# Nanobody mutants against a RelE/ParE family toxin

The target is a type II toxin-antitoxin system RelE/ParE family toxin from Micrococcales.

Target sequence: MTSEHAEHPEAGAELFAAAERLEEAQPGLGHALFAAVREAISAIERYPDAWPPLTGWEREPVVRAKGTTRFPFRVIYVVNEGVPVILAYAHERQRPGYWRRRYDGILGR

Starting nanobody, numbered sequentially along the chain: EVQLVESGGGLVQAGGSLRLSCVASGIDLSAWYTAWYRQPPGNERDWVATIYDDYTLYADSVKGRFTVSRDNAKNTLYLQMNSLEPEDTATYYCWDSAKKIWGQGTLVTVSS

The two are predicted to dock like this:
């Protein structure tokens, strides 16, 4: 009934903002970003432990990333109680770890 | 028994309005984003509108005329289509991104 992933509200907001900017730049491109992210999330849902841990992140539970096709975005997530929780849809130019407070908020830390 | 069922299509005069519905069973439409697409006769399926939470995104060709909405209590996606033009003639499909499934489609014909 429910989705096999969860998503931090700030991650959802930033994905929408990115899609809106891309759609303004070129018709159809914002929707294409949603589609690319959906495919990355499907891979995460199917194989939640298969994607690389973030380099330099040494806290448990480990934070992982899955790249999107066509777009310079990665889906940043943590597996919490068997469920992938998306922390960010990070553009490659974003400062590493800008989503740290989201991680702390998910885990009650 | 997971399915999406569109309804509300039909024949309408140019300048008119229609409201499409997509009722989901066996899945939760609020799990992630959902979208409307359309396939004009003899053409490829084109994206129309996307809704995620309170956020909406529209194709340029329908912006300002169409409104997508979702009623989570009824597990139903809507498309309000106003100021219809003959170029809006198509089979309209809903799509659920969480389960990656399509509905069967509902035909909209706009006559001049």
């Amino acid at each position: 009934m429910t989705s096999e992933h969860a998503e931090h509200p700030e991650a959802g907001a930033e994905l929408f903002a990115a899609a809106e900017r891309l759609e303004e730049a070129q018709p159809g491109l914002g929707h294409a970003l949603f589609a690319a992210v959906r495919e990355a999330i499907s891979a995460i849902e199917r194989y939640p432990d298969a994607w690389p841990p973030l380099t330099g992140w040494e806290r448990e539970p480990v934070v992982r990333a899955k790249g999107t096709t066509r777009f310079p975005f990665r889906v940043i997530y943590v597996v919490n109680e068997g469920v992938p929780v998306i922390l960010a849809y990070a553009h490659e130019r974003q400062r590493p770890g800008y989503w740290r407070r989201r991680y702390d908020g998910i885990l009650g830390r | 028994e997971v399915q999406l069922v569109e309804s509300g299509g039909g024949l309408v005069q140019a300048g008119g309005s229609l409201r499409l519905s997509c009722v989901a069973s066996g899945i939760d439409l609020s799990a992630w984003y959902t979208a409307w697409y359309r396939q004009p006769p003899g053409n490829e399926r084109d994206w129309v509108a996307t809704i995620y939470d309170d956020y909406t995104l529209y194709a340029d060709s329908v912006k300002g005329r169409f409104t997508v909405s979702r009623d989570n209590a009824k597990n139903t996606l809507y498309l309000q289509m106003n100021s219809l033009e003959p170029e809006d003639t198509a089979t309209y499909y809903c799509w659920d991104s969480a389960k990656k499934i399509w509905g069967q489609g509902t035909l909209v014909t706009v006559s001049s």

Every structure and every effect on binding described here comes from computation, not from experiment.

1. What is the binding consequence of p.Tyr52His, in CDR2? The starting binder has no reliable placement on the target, so its Tyr52 has no assignable partners. Prediction: enhanced binding, and this mutant becomes the incumbent on which the next changes are made. Binder His52 rests against target Phe16. The smaller ring may fit more easily, but there is no earlier pose to compare.

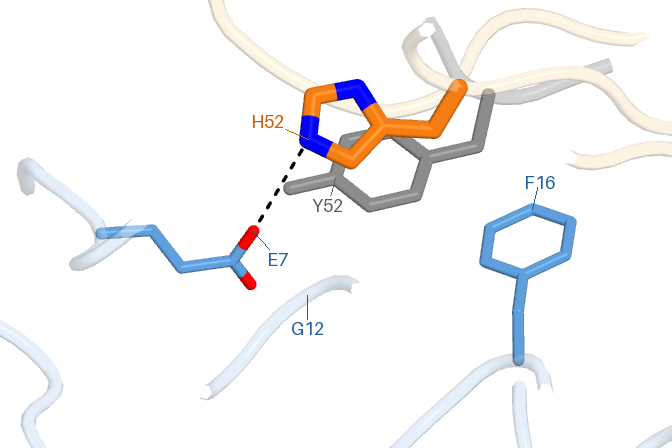
The p.Tyr52His site with target Glu7, Gly12 and Phe16; the old side chain is gray, the new one orange and the target's residues blue. Here and below, any dashes link polar atoms that lie close in one sampled model; the text counts only contacts that most of the models share.

2. Does p.Trp32Phe + p.Lys100Ser outperform the incumbent? In CDR1, binder Trp32 lies against target His5, Val37, Arg38 and Ile41 and hydrogen-bonds to Glu7; in CDR3, Lys100 hydrogen-bonds to target Ser42. Prediction: no, it underperforms. No dependable pose emerges. Phenylalanine lacks the indole's NH and serine lacks lysine's reach, so either change could be responsible.

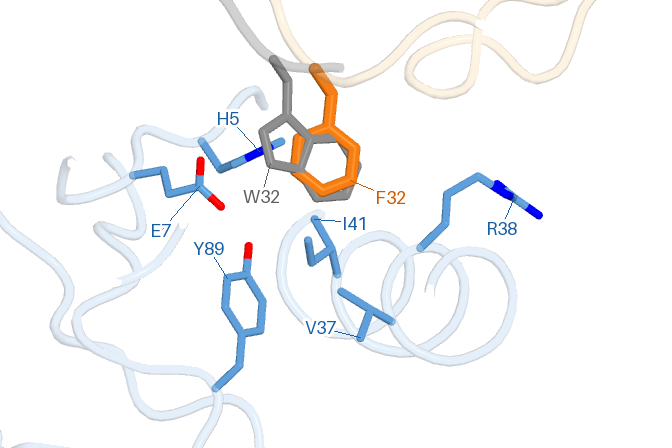
The p.Trp32Phe site with target His5, Glu7, Val37, Arg38 and Ile41.

3. What is the binding verdict on p.Ala98Thr, where the CDR3 alanine only grazes target Ser3? Prediction: favorable, with stronger binding, and the change is kept. Binder Thr98 hydrogen-bonds to target Arg38. Binder Trp32 gains target Leu15 and Phe34, and binder Tyr33 gains target His31. Meanwhile binder His52 and Lys99 leave target Phe16 and Thr2, respectively, and binder Asp60 no longer sits near the like charge of target Glu23. The new bond probably helps reseat the whole interface.

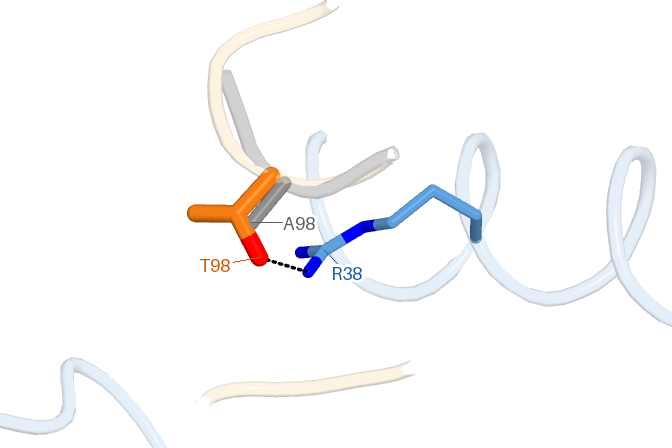
The p.Ala98Thr site with target Arg38, the old binder laid onto the new pose.

4. Does p.Ser97Trp deserve priority when choosing binders to make? This CDR3 serine sits against target Arg38. Prediction: no, binding falls. Binder Trp97 reaches target His31, Phe34, Ala35 and Arg38, but binder Tyr33 shifts from target His31 toward Glu7, Leu15 and Phe16, and binder Trp32 loses target Leu15 and Phe34. The added ring seems to compete for a surface already well covered.

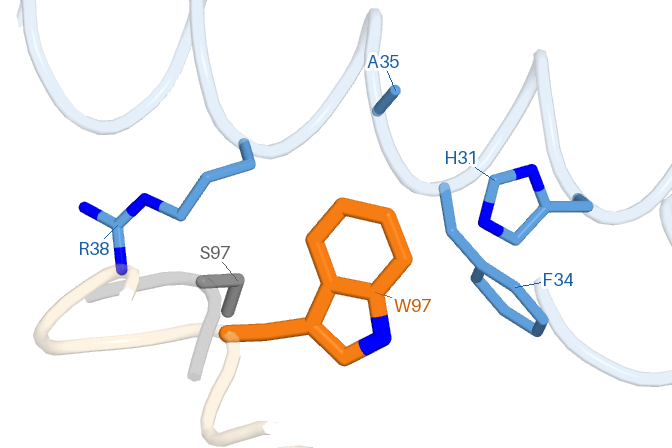
The p.Ser97Trp site with target His31, Phe34, Ala35 and Arg38.

5. In what direction, if any, does p.Thr50Tyr + p.His52Phe move binding? In CDR2, binder Thr50 hydrogen-bonds to target His31, while binder His52 now hydrogen-bonds to target Glu7 and touches Phe34. Prediction: downward. Binder Tyr50 keeps the bond to target His31 and adds Phe16 and Phe34; binder Phe52 meets target Gly12 and Phe16 but makes no bond to Glu7. Binder Trp32 and Tyr33 lose the same contacts as in mutant 4. Crowding or the missing bond may be the cause.

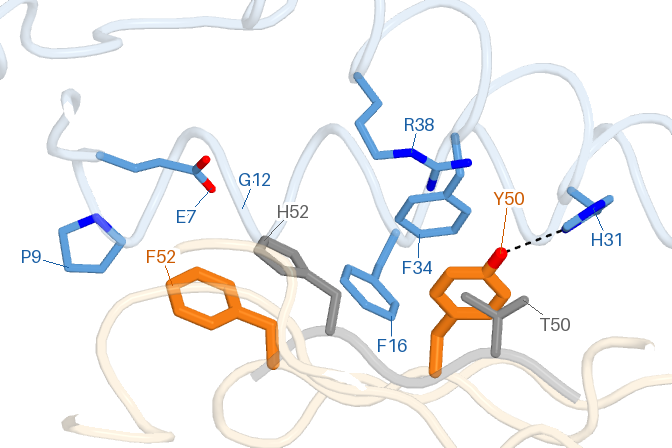
The p.Thr50Tyr + p.His52Phe sites with target Glu7, Gly12, Phe16, His31 and Phe34.

6. What does p.Leu57Phe mean for binding? This CDR2 leucine lies against target Ala19, Glu23, Gly30 and Phe34. Prediction: reduced binding. The phenylalanine trades target Gly30 for Glu20, and its CDR2 neighbors gain contacts with target Phe16 and Glu20. However, binder framework residues Tyr37 and Trp47 lose their packing against target His31 and Glu23, respectively. The larger ring may tip the framework away from the target.

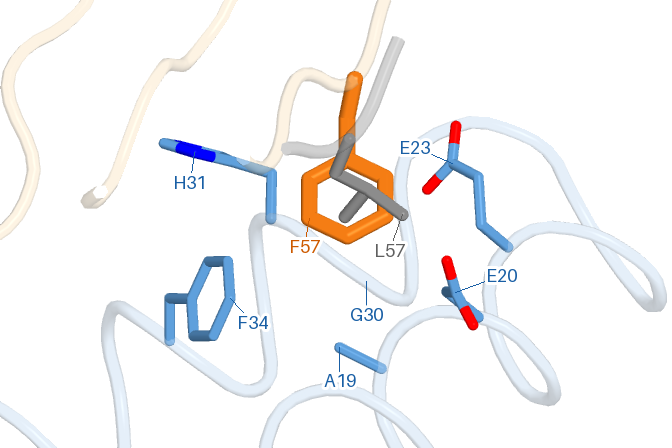
The p.Leu57Phe site with target Ala19, Glu20, Glu23, Gly30 and Phe34.

7. Is it fair to say that p.Trp32Glu + p.Tyr33Phe outperforms the incumbent? Binder Trp32 contacts target His5, Leu15, Phe34, Val37, Arg38 and Ile41, and its CDR1 neighbor Tyr33 covers target His31, Phe34, Ala35 and Arg38. Prediction: no, it underperforms by a wide margin. The binder cannot be placed reliably. A carboxylate in a largely hydrophobic patch near target Glu7 is plausibly costly, though the lost tyrosine hydroxyl may matter too.

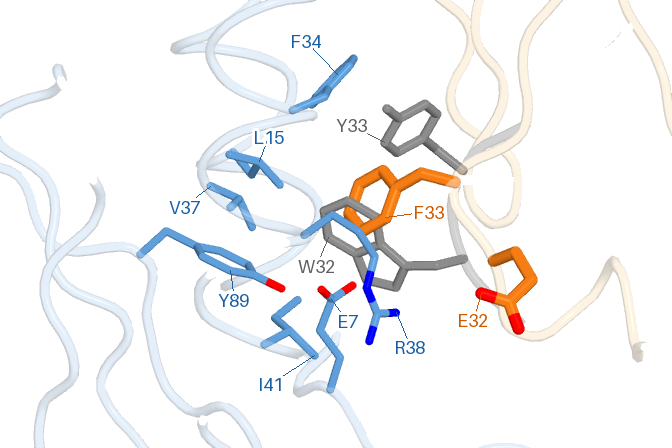
The p.Trp32Glu + p.Tyr33Phe sites with target Glu7, Leu15, Phe34, Val37, Arg38 and Ile41.

8. What is the verdict on p.Asp28Leu + p.His52Tyr? Binder Asp28, in CDR1, just brushes target Thr2, and binder His52 hydrogen-bonds to target Glu7 and touches Phe34. Prediction: favorable, with stronger binding; both changes enter the incumbent. Binder Tyr52 keeps the bond and lies against target Glu7, Gly12, Leu15 and Phe34, while binder Leu28 has no steady partner. Binder Leu57 exchanges target Ala19 for Phe16, and binder Asp53 is no longer close to target Glu7. Fuller packing or less charge repulsion could explain the gain, so neither change earns sole credit. Tyrosine is the residue removed in mutant 1, which suggests that its value depends on the surrounding sequence.

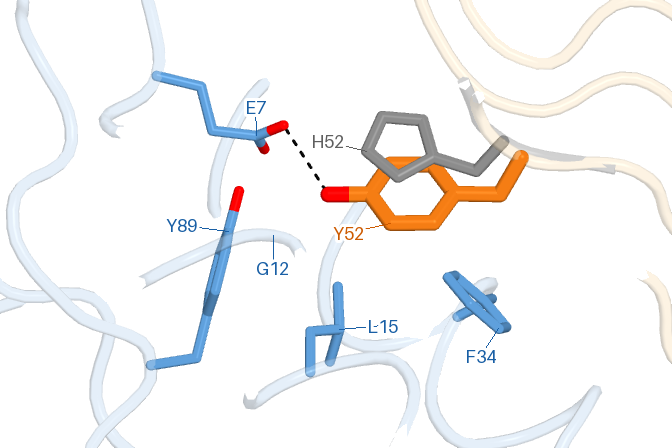
The p.His52Tyr site with target Glu7, Gly12, Leu15 and Phe34.

9. Should p.Tyr55Lys be a priority to make? This CDR2 tyrosine leans on target Ala13 and Phe16. Prediction: no, binding falls sharply. The lysine retains only target Phe16. Binder Tyr52 loses packing against target Glu7 and Leu15, and binder Thr98 loses its bond to target Arg38, so in this background the disturbance appears to spread as far as CDR3.

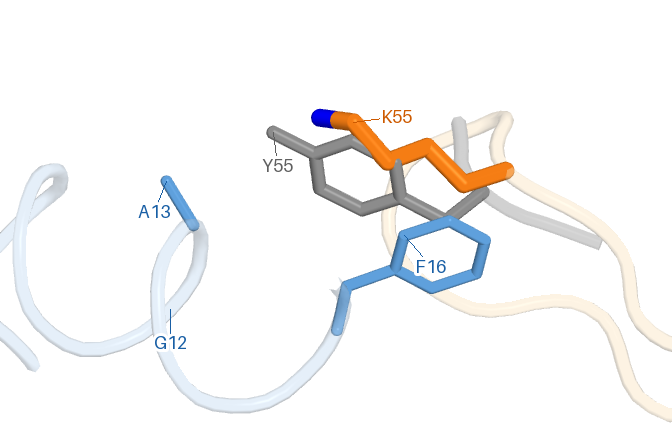
The p.Tyr55Lys site with target Gly12, Ala13 and Phe16.

10. Which way, if at all, does p.Lys99Arg move binding, given that this CDR3 lysine has no lasting target contact? Prediction: downward. The arginine keeps the charge and likewise finds no partner, while binder Tyr52 loses its packing against target Glu7. The contacts do little to explain this result.

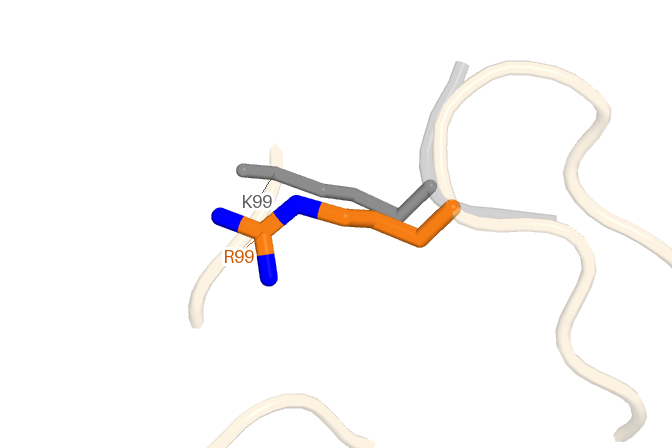
The p.Lys99Arg site, with no target residue close enough to be drawn.

11. What is the binding consequence of p.Tyr52Ile? Binder Tyr52 hydrogen-bonds to target Glu7 and nestles among Glu7, Gly12, Leu15 and Phe34. Prediction: greatly reduced binding. The model offers no trustworthy pose. Isoleucine has neither a flat ring nor a side-chain hydrogen-bond donor, which suggests that hydrophobicity alone is insufficient here.

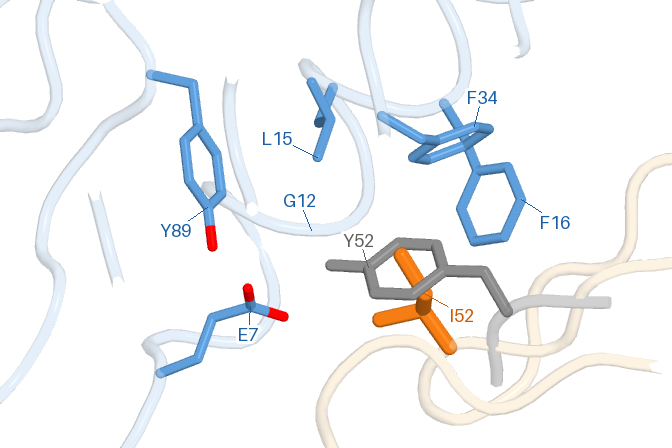
The p.Tyr52Ile site with target Glu7, Gly12, Leu15, Phe16 and Phe34.

12. Does p.Trp32Phe, taken alone, outperform the incumbent? Binder Trp32 spans target His5, Leu15, Phe34, Val37, Arg38 and Ile41 and hydrogen-bonds to Glu7. Prediction: no, it falls far short. The phenylalanine holds target Leu15, Val37, Arg38 and Ile41 but loses His5, Phe34 and the Glu7 bond. Binder Tyr52 and Tyr55 also lose packing against target Glu7 and Ala13, respectively. This site probably needs the indole's breadth, its NH, or both.

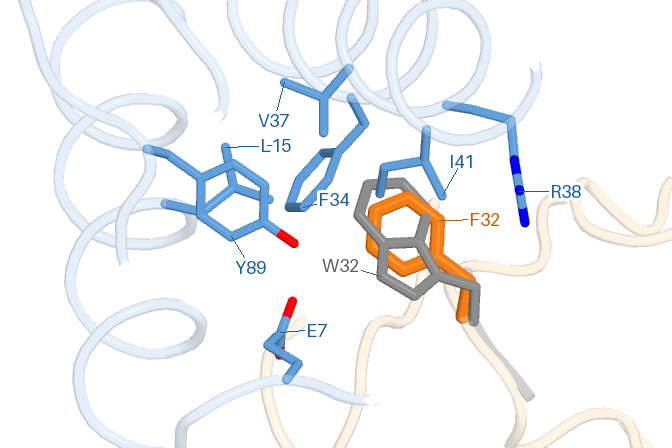
The p.Trp32Phe site with target Glu7, Leu15, Phe34, Val37, Arg38 and Ile41.

13. What is the binding verdict on p.Ser97Tyr + p.Lys100Gln? Binder Ser97 touches target Arg38, and binder Lys100 now only skims target Ser42. Prediction: unfavorable, with much weaker binding. The complex has no convincing arrangement. A ring at binder position 97 may crowd CDR1, as it seems to in mutant 4, but the lost positive charge could also contribute.

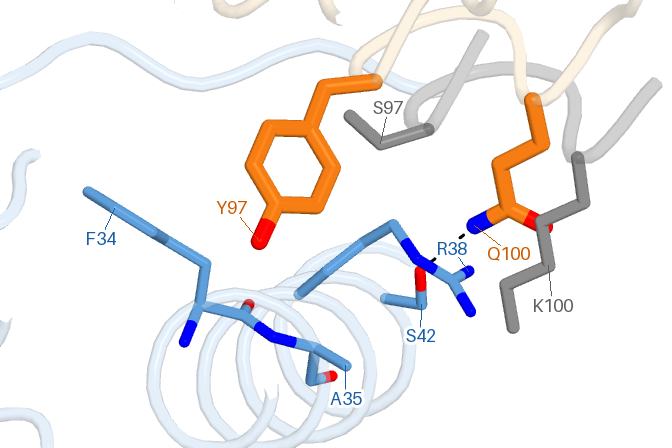
The p.Ser97Tyr + p.Lys100Gln sites with target Phe34, Ala35, Arg38 and Ser42.

14. Should p.Thr34Met + p.Tyr55Lys be a priority to make? Binder Thr34, in CDR1, has no steady target contact, and binder Tyr55 leans on target Ala13 and Phe16. Prediction: yes, binding rises, and this mutant becomes the incumbent. Binder Met34 has no steady partner either, and binder Lys55 touches target Phe16. Binder Tyr52 shifts its packing from target Glu7 and Leu15 to Phe16, and binder Leu57 gains target Glu20. Only the methionine separates this from mutant 9, so it makes the difference when the lysine is present. It may act from within by adjusting how the loops sit, though the contacts do not show how.

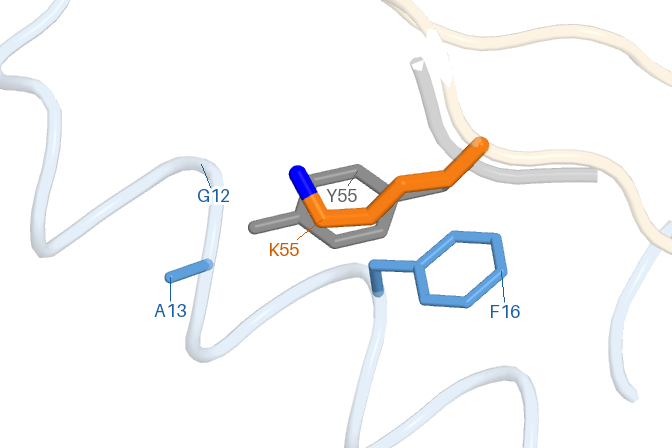
The p.Tyr55Lys site with target Gly12, Ala13 and Phe16.

15. In what direction, if any, does p.Ser97Trp move binding in this new background, where the serine still touches target Arg38? Prediction: steeply downward. No reliable pose is found. Together with mutants 4 and 13, this suggests that there is too little room for a large ring beside this target helix.

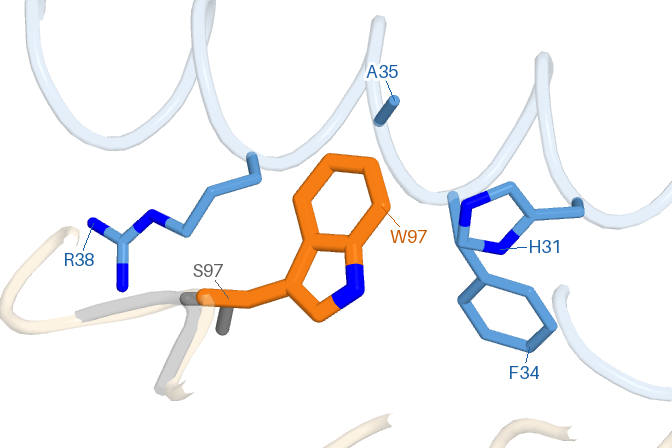
The p.Ser97Trp site with target His31, Phe34, Ala35 and Arg38, the mutant laid onto the earlier design's pose.

16. What does p.Tyr33Pro + p.Leu57Val mean for binding? Binder Tyr33 covers target His31, Phe34, Ala35 and Arg38, and binder Leu57 meets target Glu20, Glu23, Gly30 and Phe34. Prediction: greatly reduced binding. The binder's placement becomes uncertain. Proline removes an aromatic surface and constrains the backbone, while valine shortens the side chain's reach; either could undo the fit.

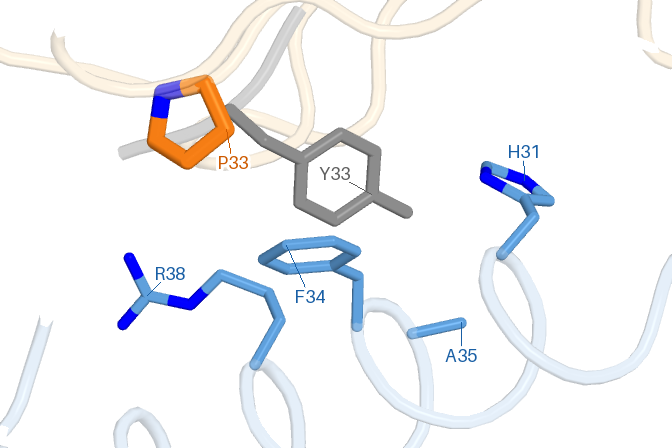
The p.Tyr33Pro site with target His31, Phe34, Ala35 and Arg38, the mutant laid onto the earlier design's pose.

17. Does p.Lys55Phe outperform the incumbent, whose lysine rests on target Phe16? Prediction: no, it underperforms badly. The phenylalanine touches target Ala13 as well as Phe16, yet binder Trp32, Tyr52 and Leu57 lose target His5, Phe16 and Glu20, respectively. The ring appears to gain a local contact at the expense of the wider fit.

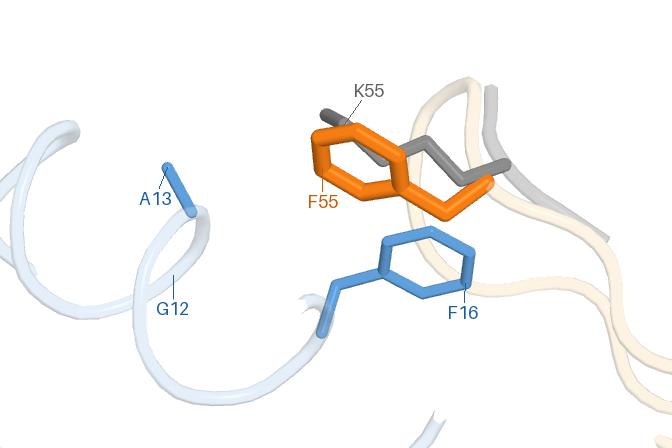
The p.Lys55Phe site with target Gly12, Ala13 and Phe16.

The best design overall is mutant 14, which differs from the start by p.Asp28Leu + p.Thr34Met + p.Tyr55Lys + p.Ala98Thr, position 52 having returned to tyrosine. It is predicted to bind far better than the starting nanobody, and its interface is modelled with confidence.

Final sequence: EVQLVESGGGLVQAGGSLRLSCVASGILLSAWYMAWYRQPPGNERDWVATIYDDKTLYADSVKGRFTVSRDNAKNTLYLQMNSLEPEDTATYYCWDSTKKIWGQGTLVTVSS

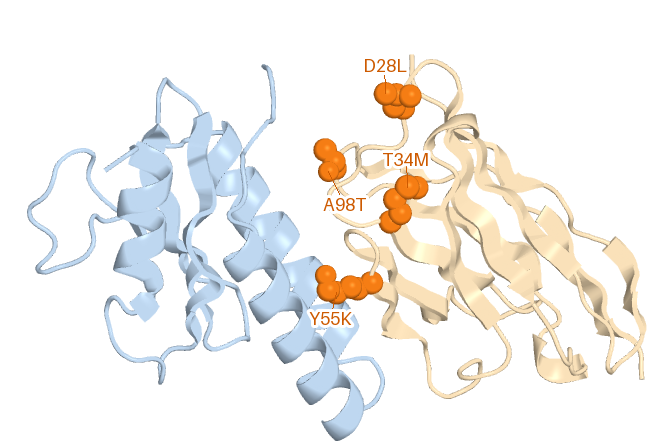
The whole final complex, with the target pale blue, the binder pale orange and the side chains that differ from the start as orange spheres.

What, then, does this target want from a binder? The predictions favor aromatic side chains laid across its helices and anchored by hydrogen bonds. Tryptophan at binder position 32 covers the patch around target Leu15, Phe34, Val37 and Ile41 and bonds to Glu7. Binder Tyr33 covers target His31, Phe34, Ala35 and Arg38, and binder position 52 suits a ring that can also bond to target Glu7, such as tyrosine or histidine.

Around this core, the predictions favor modest binder side chains: leucine at 57, serine at 97, and threonines at 50 and 98 that bond to target His31 and Arg38, respectively. Binder Lys55 is favored only in company with binder Met34. In the final model, framework Tyr37 and Trp47 also hydrogen-bond to target His31, binder Asp60 touches target Pro27, and binder Lys100 forms a salt bridge with target Glu39.

The predictions argue against shrinking binder Trp32, isoleucine at 52, arginine at 99, bulky rings at 57 or 97, and phenylalanine in place of Lys55. On this surface, a bigger side chain often gains contacts of its own while displacing those its neighbors already make.